Q: The target is bacterial 2-C-methyl-D-erythritol 2,4-cyclodiphosphate synthase, an enzyme of isoprenoid precursor synthesis. Its site spans helices and loops, and the binder is a nanobody.

Target: MVRTGIGWDVHPLVEGAELHLGCLHFPDAEKGLKGHSDADVVCHAICDALLGAAALGDIGDYFPDTDPEFEGCPGSKLLERVRDMVAEKGYRIVNVDCTVMSDAVRLGPKKKDMARTVASHLGLRPDEVCVKATTWEGHGAVGRGEVIACEAIATVRR

Starting binder: QVQLVESGGGLVQAGDSLRLACAASGITSLLYTLGWFRQAPGKEREYIARIGVLTDKTYYADSVKGRYTISRDNAKNTAYLQMNSLKPEDTANYYCAARVKPRTGDRPSDYDYWGQGTQVTVSS

In silico complex, binder last:
Amino acid sequence: MVRTGIGWDVHPLVEGAELHLGCLHFPDAEKGLKGHSDADVVCHAICDALLGAAALGDIGDYFPDTDPEFEGCPGSKLLERVRDMVAEKGYRIVNVDCTVMSDAVRLGPKKKDMARTVASHLGLRPDEVCVKATTWEGHGAVGRGEVIACEAIATVRR
Amino acid sequence: QVQLVESGGGLVQAGDSLRLACAASGITSLLYTLGWFRQAPGKEREYIARIGVLTDKTYYADSVKGRYTISRDNAKNTAYLQMNSLKPEDTANYYCAARVKPRTGDRPSDYDYWGQGTQVTVSS
């Protein structure tokens, strides 16, 4: 039996914040993401996709943004917890695919590293995670550099 | 289904230190919080300290602040309570507790699993 889930997330891109994407830190970035945990929008979207595929709910059910315990929590720890929750439900992760949407941050050179790092935390081979990047062609909040968004899909099986 | 086993209790003199351990087993991937409570004879269980499993953030009751330290070894699924400058009023049965839900309260009813307790006796 094969099941699919989707997830997406968006976070404001602001001065003075750190930038984490796909479990990678971007220390030279002029702006970073504001949000719950370390605000890693890639990890959050993937968590939602995995939870959806297993019919476990969404990331807010397990990591509420109102709980100060998760402030600063690395996205990698959220991925690993969700991996274990999916396994406890009796599913195995088949693959993850995602698209990171940003006009403000150059992601091309980092896509393979993000995929490998995410795969490591999910217990997957590198070719079982794909990270894609696109702009919004200067349009909308993404195009104006106000936010970074990510959409993810995950496949699980029993 | 989480099992908690406390160890490290005993008889000590006032001013001594003691280190308690709480080993967690079972489905430990669902743990949110490990905490310590104590219960003196004739009293209700008293919250002592807790540590967040994902973040290792620590919180302490005012009664033990500055004297007790909670810590965790993730590899062993074990929480520790270091108790310094012990006083006779610290004499109690010490319980490890765990919660598997994102809760913020520190009452016994906010915890889902309990150990059997380990006795700490501090002589004057």

How do they meet?

A: Mainly through the binder's CDR1 and CDR2 loops, which lie against the target between Y62 and E88. Numbering is sequential along each chain, with no antibody scheme. All structures and binding effects here are computed predictions, not laboratory measurements.

Q: In the first round, binder L31 has a backbone hydrogen bond to target R81, while binder K57 bonds to the backbone of target P68 and E71. Would L31R with K57T be a step backward?

A: Yes, predicted binding worsens greatly, and no reliable pose emerges. A positive charge near target R81 may be unwelcome, but neither mutation is tested alone.

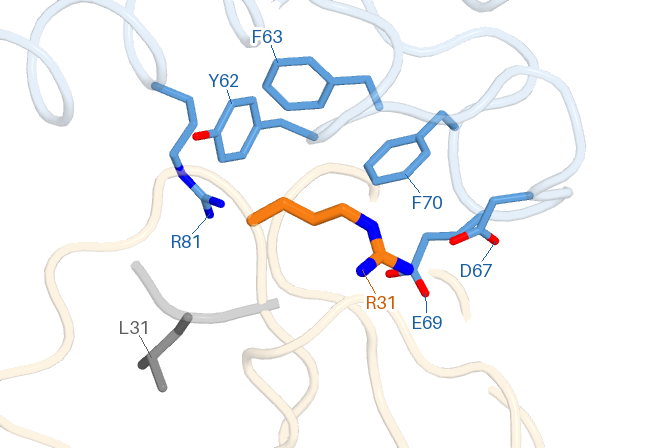
L31R overlaid on the earlier pose near target R81, with the old side chain gray, the new orange and target residues blue. Only one of the repeated predictions is pictured each time, with dashes for its possible hydrogen bonds; the text follows the consensus of the predictions, so the two can differ.

Q: Binder V53 only grazes target E69 and R81. How does binding shift, if at all, with V53E?

A: It shifts far downward in the prediction, with no dependable pose. Repulsion from target E69 is one possible cause.

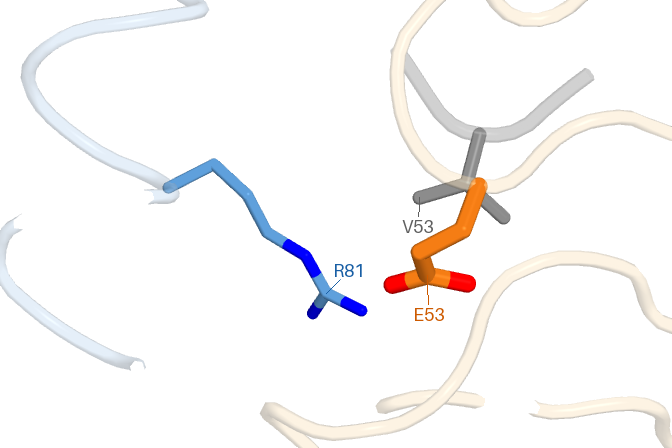
V53E beside target R81.

Q: Binder R103, in CDR3, has no stable contact. Say we introduce R103Y: gain, loss, or no real change?

A: A predicted gain, making this the baseline, the design to beat. Y103 rests against target D67 and P68 and forms a backbone hydrogen bond to D67. That added surface probably outweighs binder G52's lost bond to target E69.

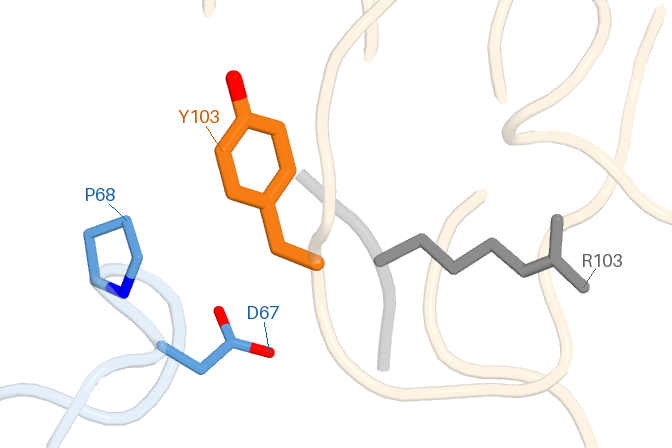
R103Y with target D67 and P68.

Q: Binder L54 lies against target F70 and R81. Does L54F raise, lower or preserve binding?

A: It roughly preserves predicted binding, so leucine stays. The phenylalanine adds contact with target F63 and E69, including a backbone bond to E69, yet these bring no clear benefit.

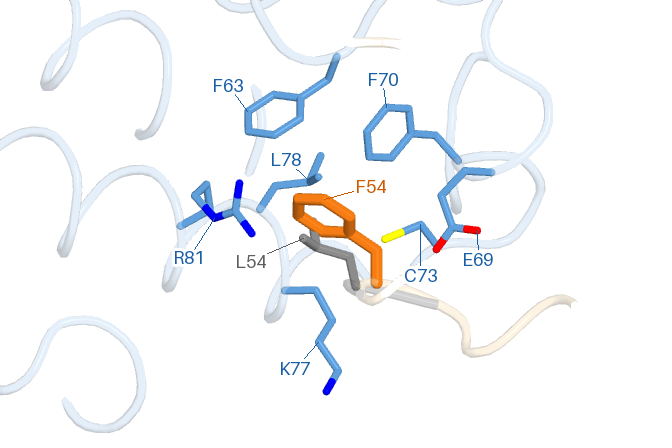
L54F among target F63, E69, F70 and R81.

Q: Back to binder L31, with its backbone bond to target R81. Rate L31W: helps, hurts or neutral?

A: It hurts modelled binding badly, leaving no convincing pose. Tryptophan may be too bulky here.

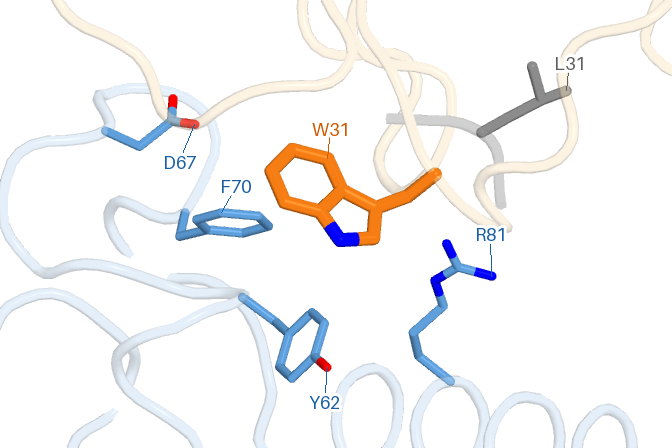
L31W near target Y62, D67, F70 and R81.

Q: Both of those leucines contact target R81. With L31W and L54F together, is binding less or more avid than the baseline's?

A: Far less avid, by prediction, and the pose is again uncertain. The single mutations point to W31 as the likely cause.

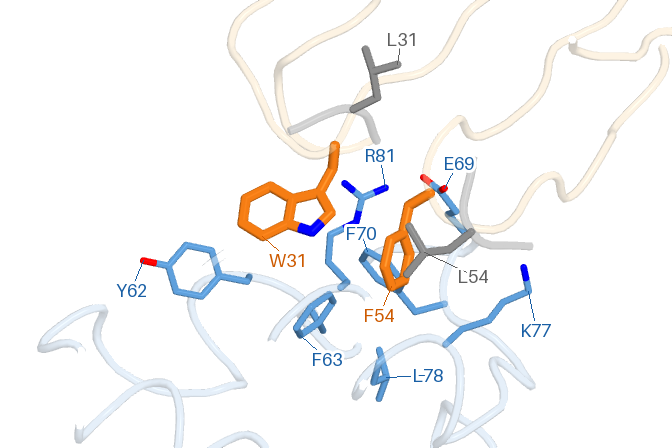
L31W and L54F around target Y62, F70 and R81.

Q: Binder Y59 just brushes target P68 and E69. Would Y59F set the design back?

A: No, it is a predicted step forward and joins the baseline. F59 settles against both residues, perhaps because dropping the hydroxyl lets the ring approach. Binder T33 also gains packing against target E69, though binder K57 loses its bonds to the target backbone.

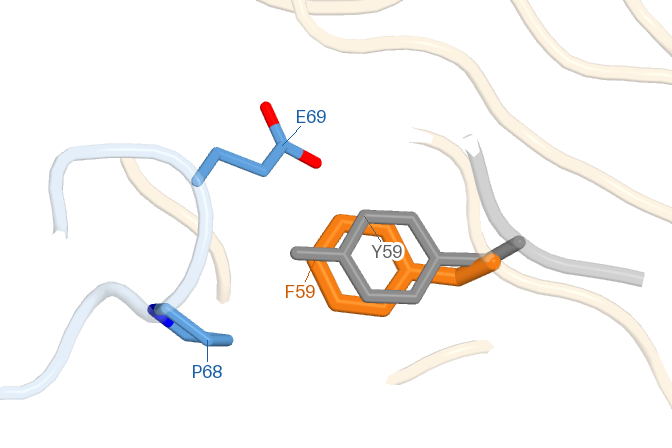
Y59F beside target P68 and E69.

Q: Binder S29 touches target D84, and binder T33 hydrogen-bonds to target E69. Which way, if any, do S29F and T33G move binding?

A: Sharply downward, as computed. F29 hardly reaches target E88, G33 has no lasting contact, and binder R50 loses its salt bridge to target E69. Weaker pairing around E69 may be responsible, though the two mutations cannot be separated.

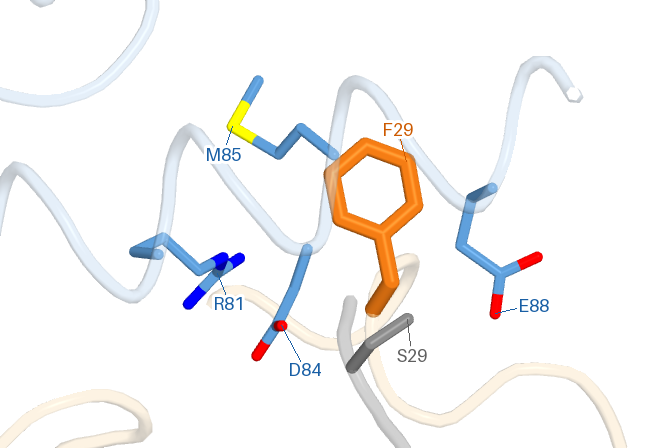
S29F near target R81, D84, M85 and E88.

Q: Binder L54 now sits against target F70, C73 and R81, with a backbone bond to K77. Suppose we make L54W: gain, loss or little change?

A: A large predicted loss. W54 contacts target F63, F70 and R81, but the K77 bond disappears, as does binder L31's bond to R81. The space apparently accommodates phenylalanine, while tryptophan displaces its neighbors.

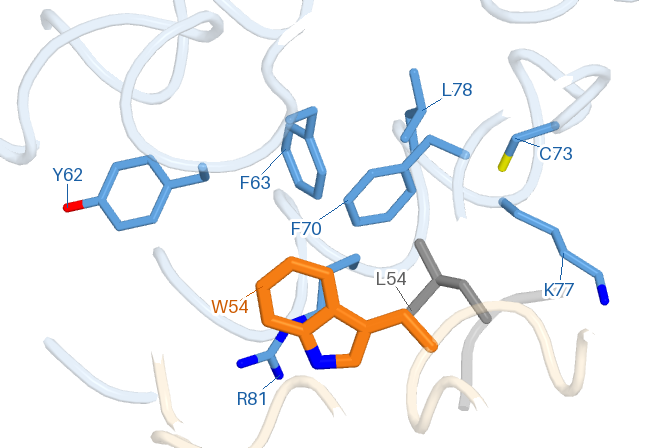
L54W among target F63, F70, K77 and R81.

Q: Binder S29 still touches target D84. Does S29I strengthen, weaken or maintain binding?

A: It greatly weakens expected binding, and no trustworthy pose remains. A branched, nonpolar side chain may suit this acidic patch poorly.

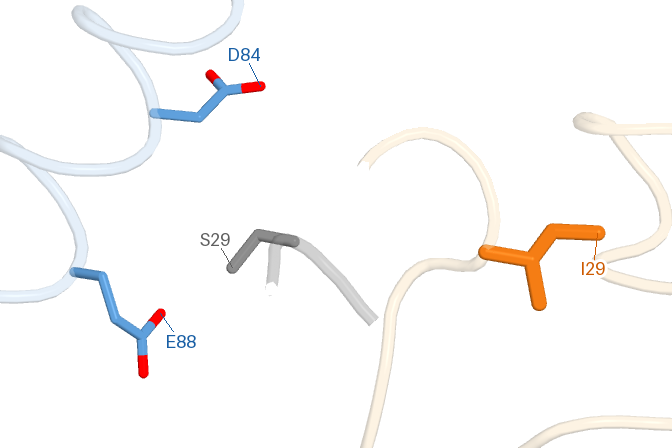
S29I overlaid on the earlier pose near target D84 and E88.

Q: Binder Y32 hydrogen-bonds to the backbone of target Y62 and leans on F70. Is Y32I helpful, harmful or neutral?

A: Very harmful in the prediction. I32 only skims target E69, F70 and R81, and a new salt bridge from binder R99 to target D67 does not compensate. Isoleucine probably lacks the necessary reach and hydroxyl.

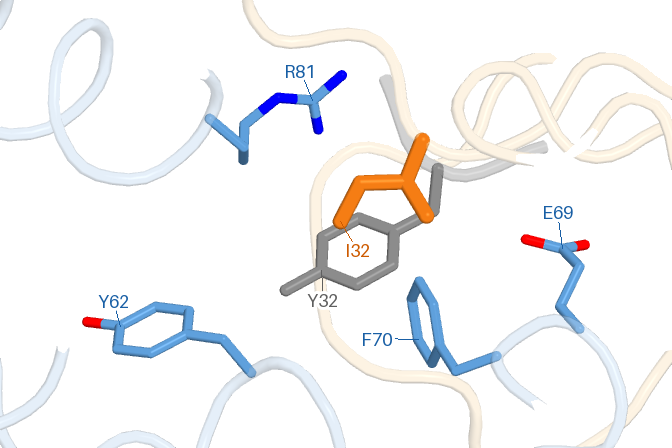
Y32I with target Y62, E69, F70 and R81.

Q: Binder T55 bonds to the backbone of target E69, and binder Y103 to target D67. Would T55D with Y103G bind less or more tightly?

A: Much less tightly, as modelled, with no settled pose. Added charge near E69, loss of the ring, or both could explain it.

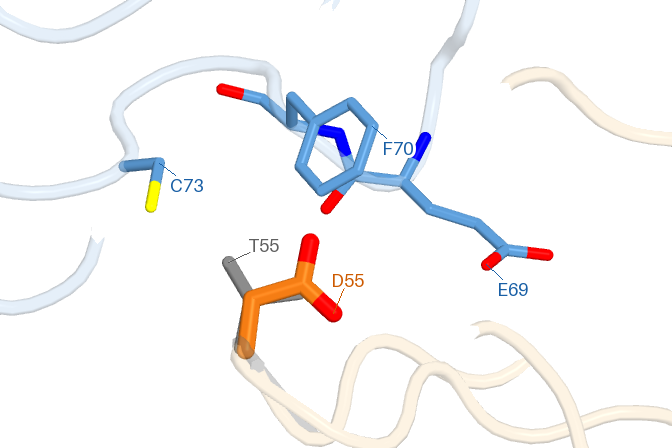
T55D overlaid on the earlier pose near target E69, F70 and C73.

Q: Binder R99 forms a salt bridge with target E69. Would R99E be a step backward?

A: Yes, predicted binding falls steeply. E99 finds no steady partner, and binder T33 and R50 also lose their bonds to E69. The reversed charge probably disrupts that whole network.

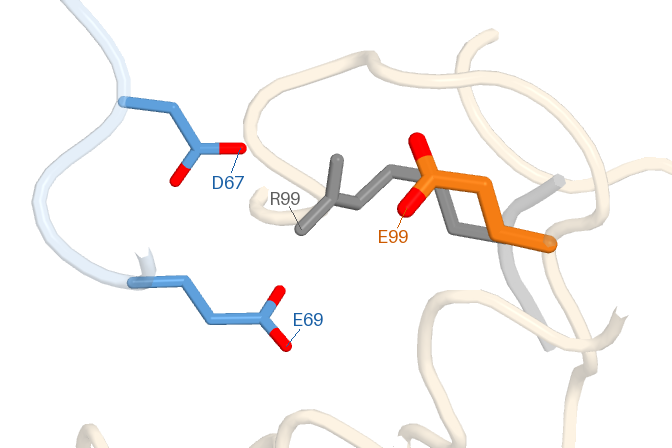
R99E near target D67 and E69.

Q: Binder Y103 rests on target D67 and makes a backbone bond to it. What shift, if any, comes with Y103S?

A: A large downward one in computed binding. S103 scarcely meets D67, and binder T33 and R50 release target E69. The ring may hold the loop where its backbone can bond.

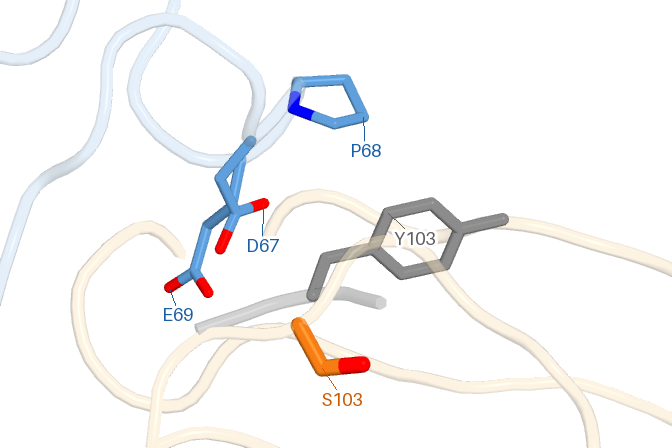
Y103S with target D67, P68 and E69.

Q: Binder S29 contacts target D84, while binder G52 hardly meets target E69. Say we combine S29H and G52F: gain, loss or no real change?

A: A predicted gain, and both are kept. H29 hydrogen-bonds to target E88 and makes a backbone bond to R81, while F52 lies against target E69 and F70. Binder T55 loses its bond to E69. Histidine may suit the polar patch and phenylalanine may fill a gap, but neither can take the credit alone.

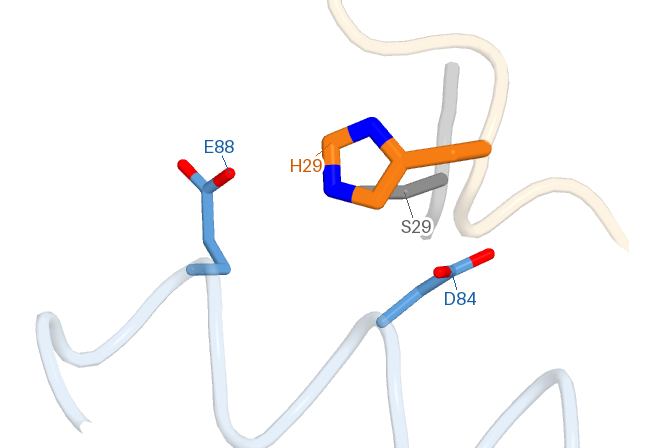
S29H beside target D84 and E88.

Q: Which design comes out best?

A: The one carrying S29H, G52F, Y59F and R103Y. Its predicted binding is far better than the starting binder's, and its interface is confidently modelled.

Final binder: QVQLVESGGGLVQAGDSLRLACAASGITHLLYTLGWFRQAPGKEREYIARIFVLTDKTFYADSVKGRYTISRDNAKNTAYLQMNSLKPEDTANYYCAARVKPYTGDRPSDYDYWGQGTQVTVSS

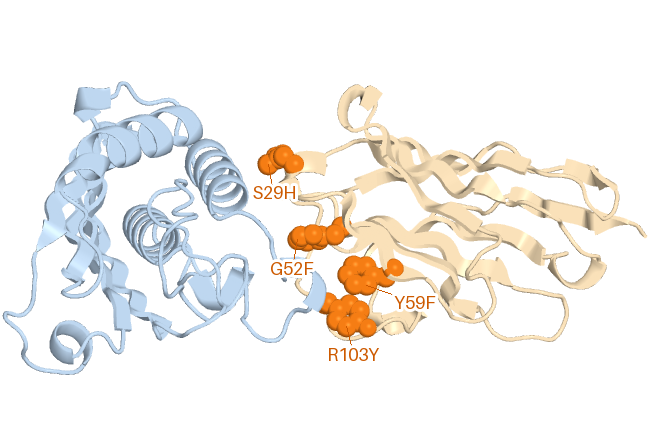
The final complex, with the target pale blue, the binder pale orange and mutated side chains as orange spheres.

Q: What does this target want from a binder?

A: The predictions favor surrounding target E69 with positive charges at binder R50 and R99 and a hydroxyl at T33. They favor aromatic rings at binder 32, 59 and 103, covering target Y62, P68, E69 and F70, with tyrosine at 32 also bonding to the target backbone. Binder H29 and F52 are favored as a pair. Leucine suits binder 31, beside target R81, and either leucine or phenylalanine suits 54.

They disfavor acidic residues near target E69, tryptophan at binder 31 or 54, isoleucine at 29, and trading the tyrosines at 32 or 103 for smaller side chains.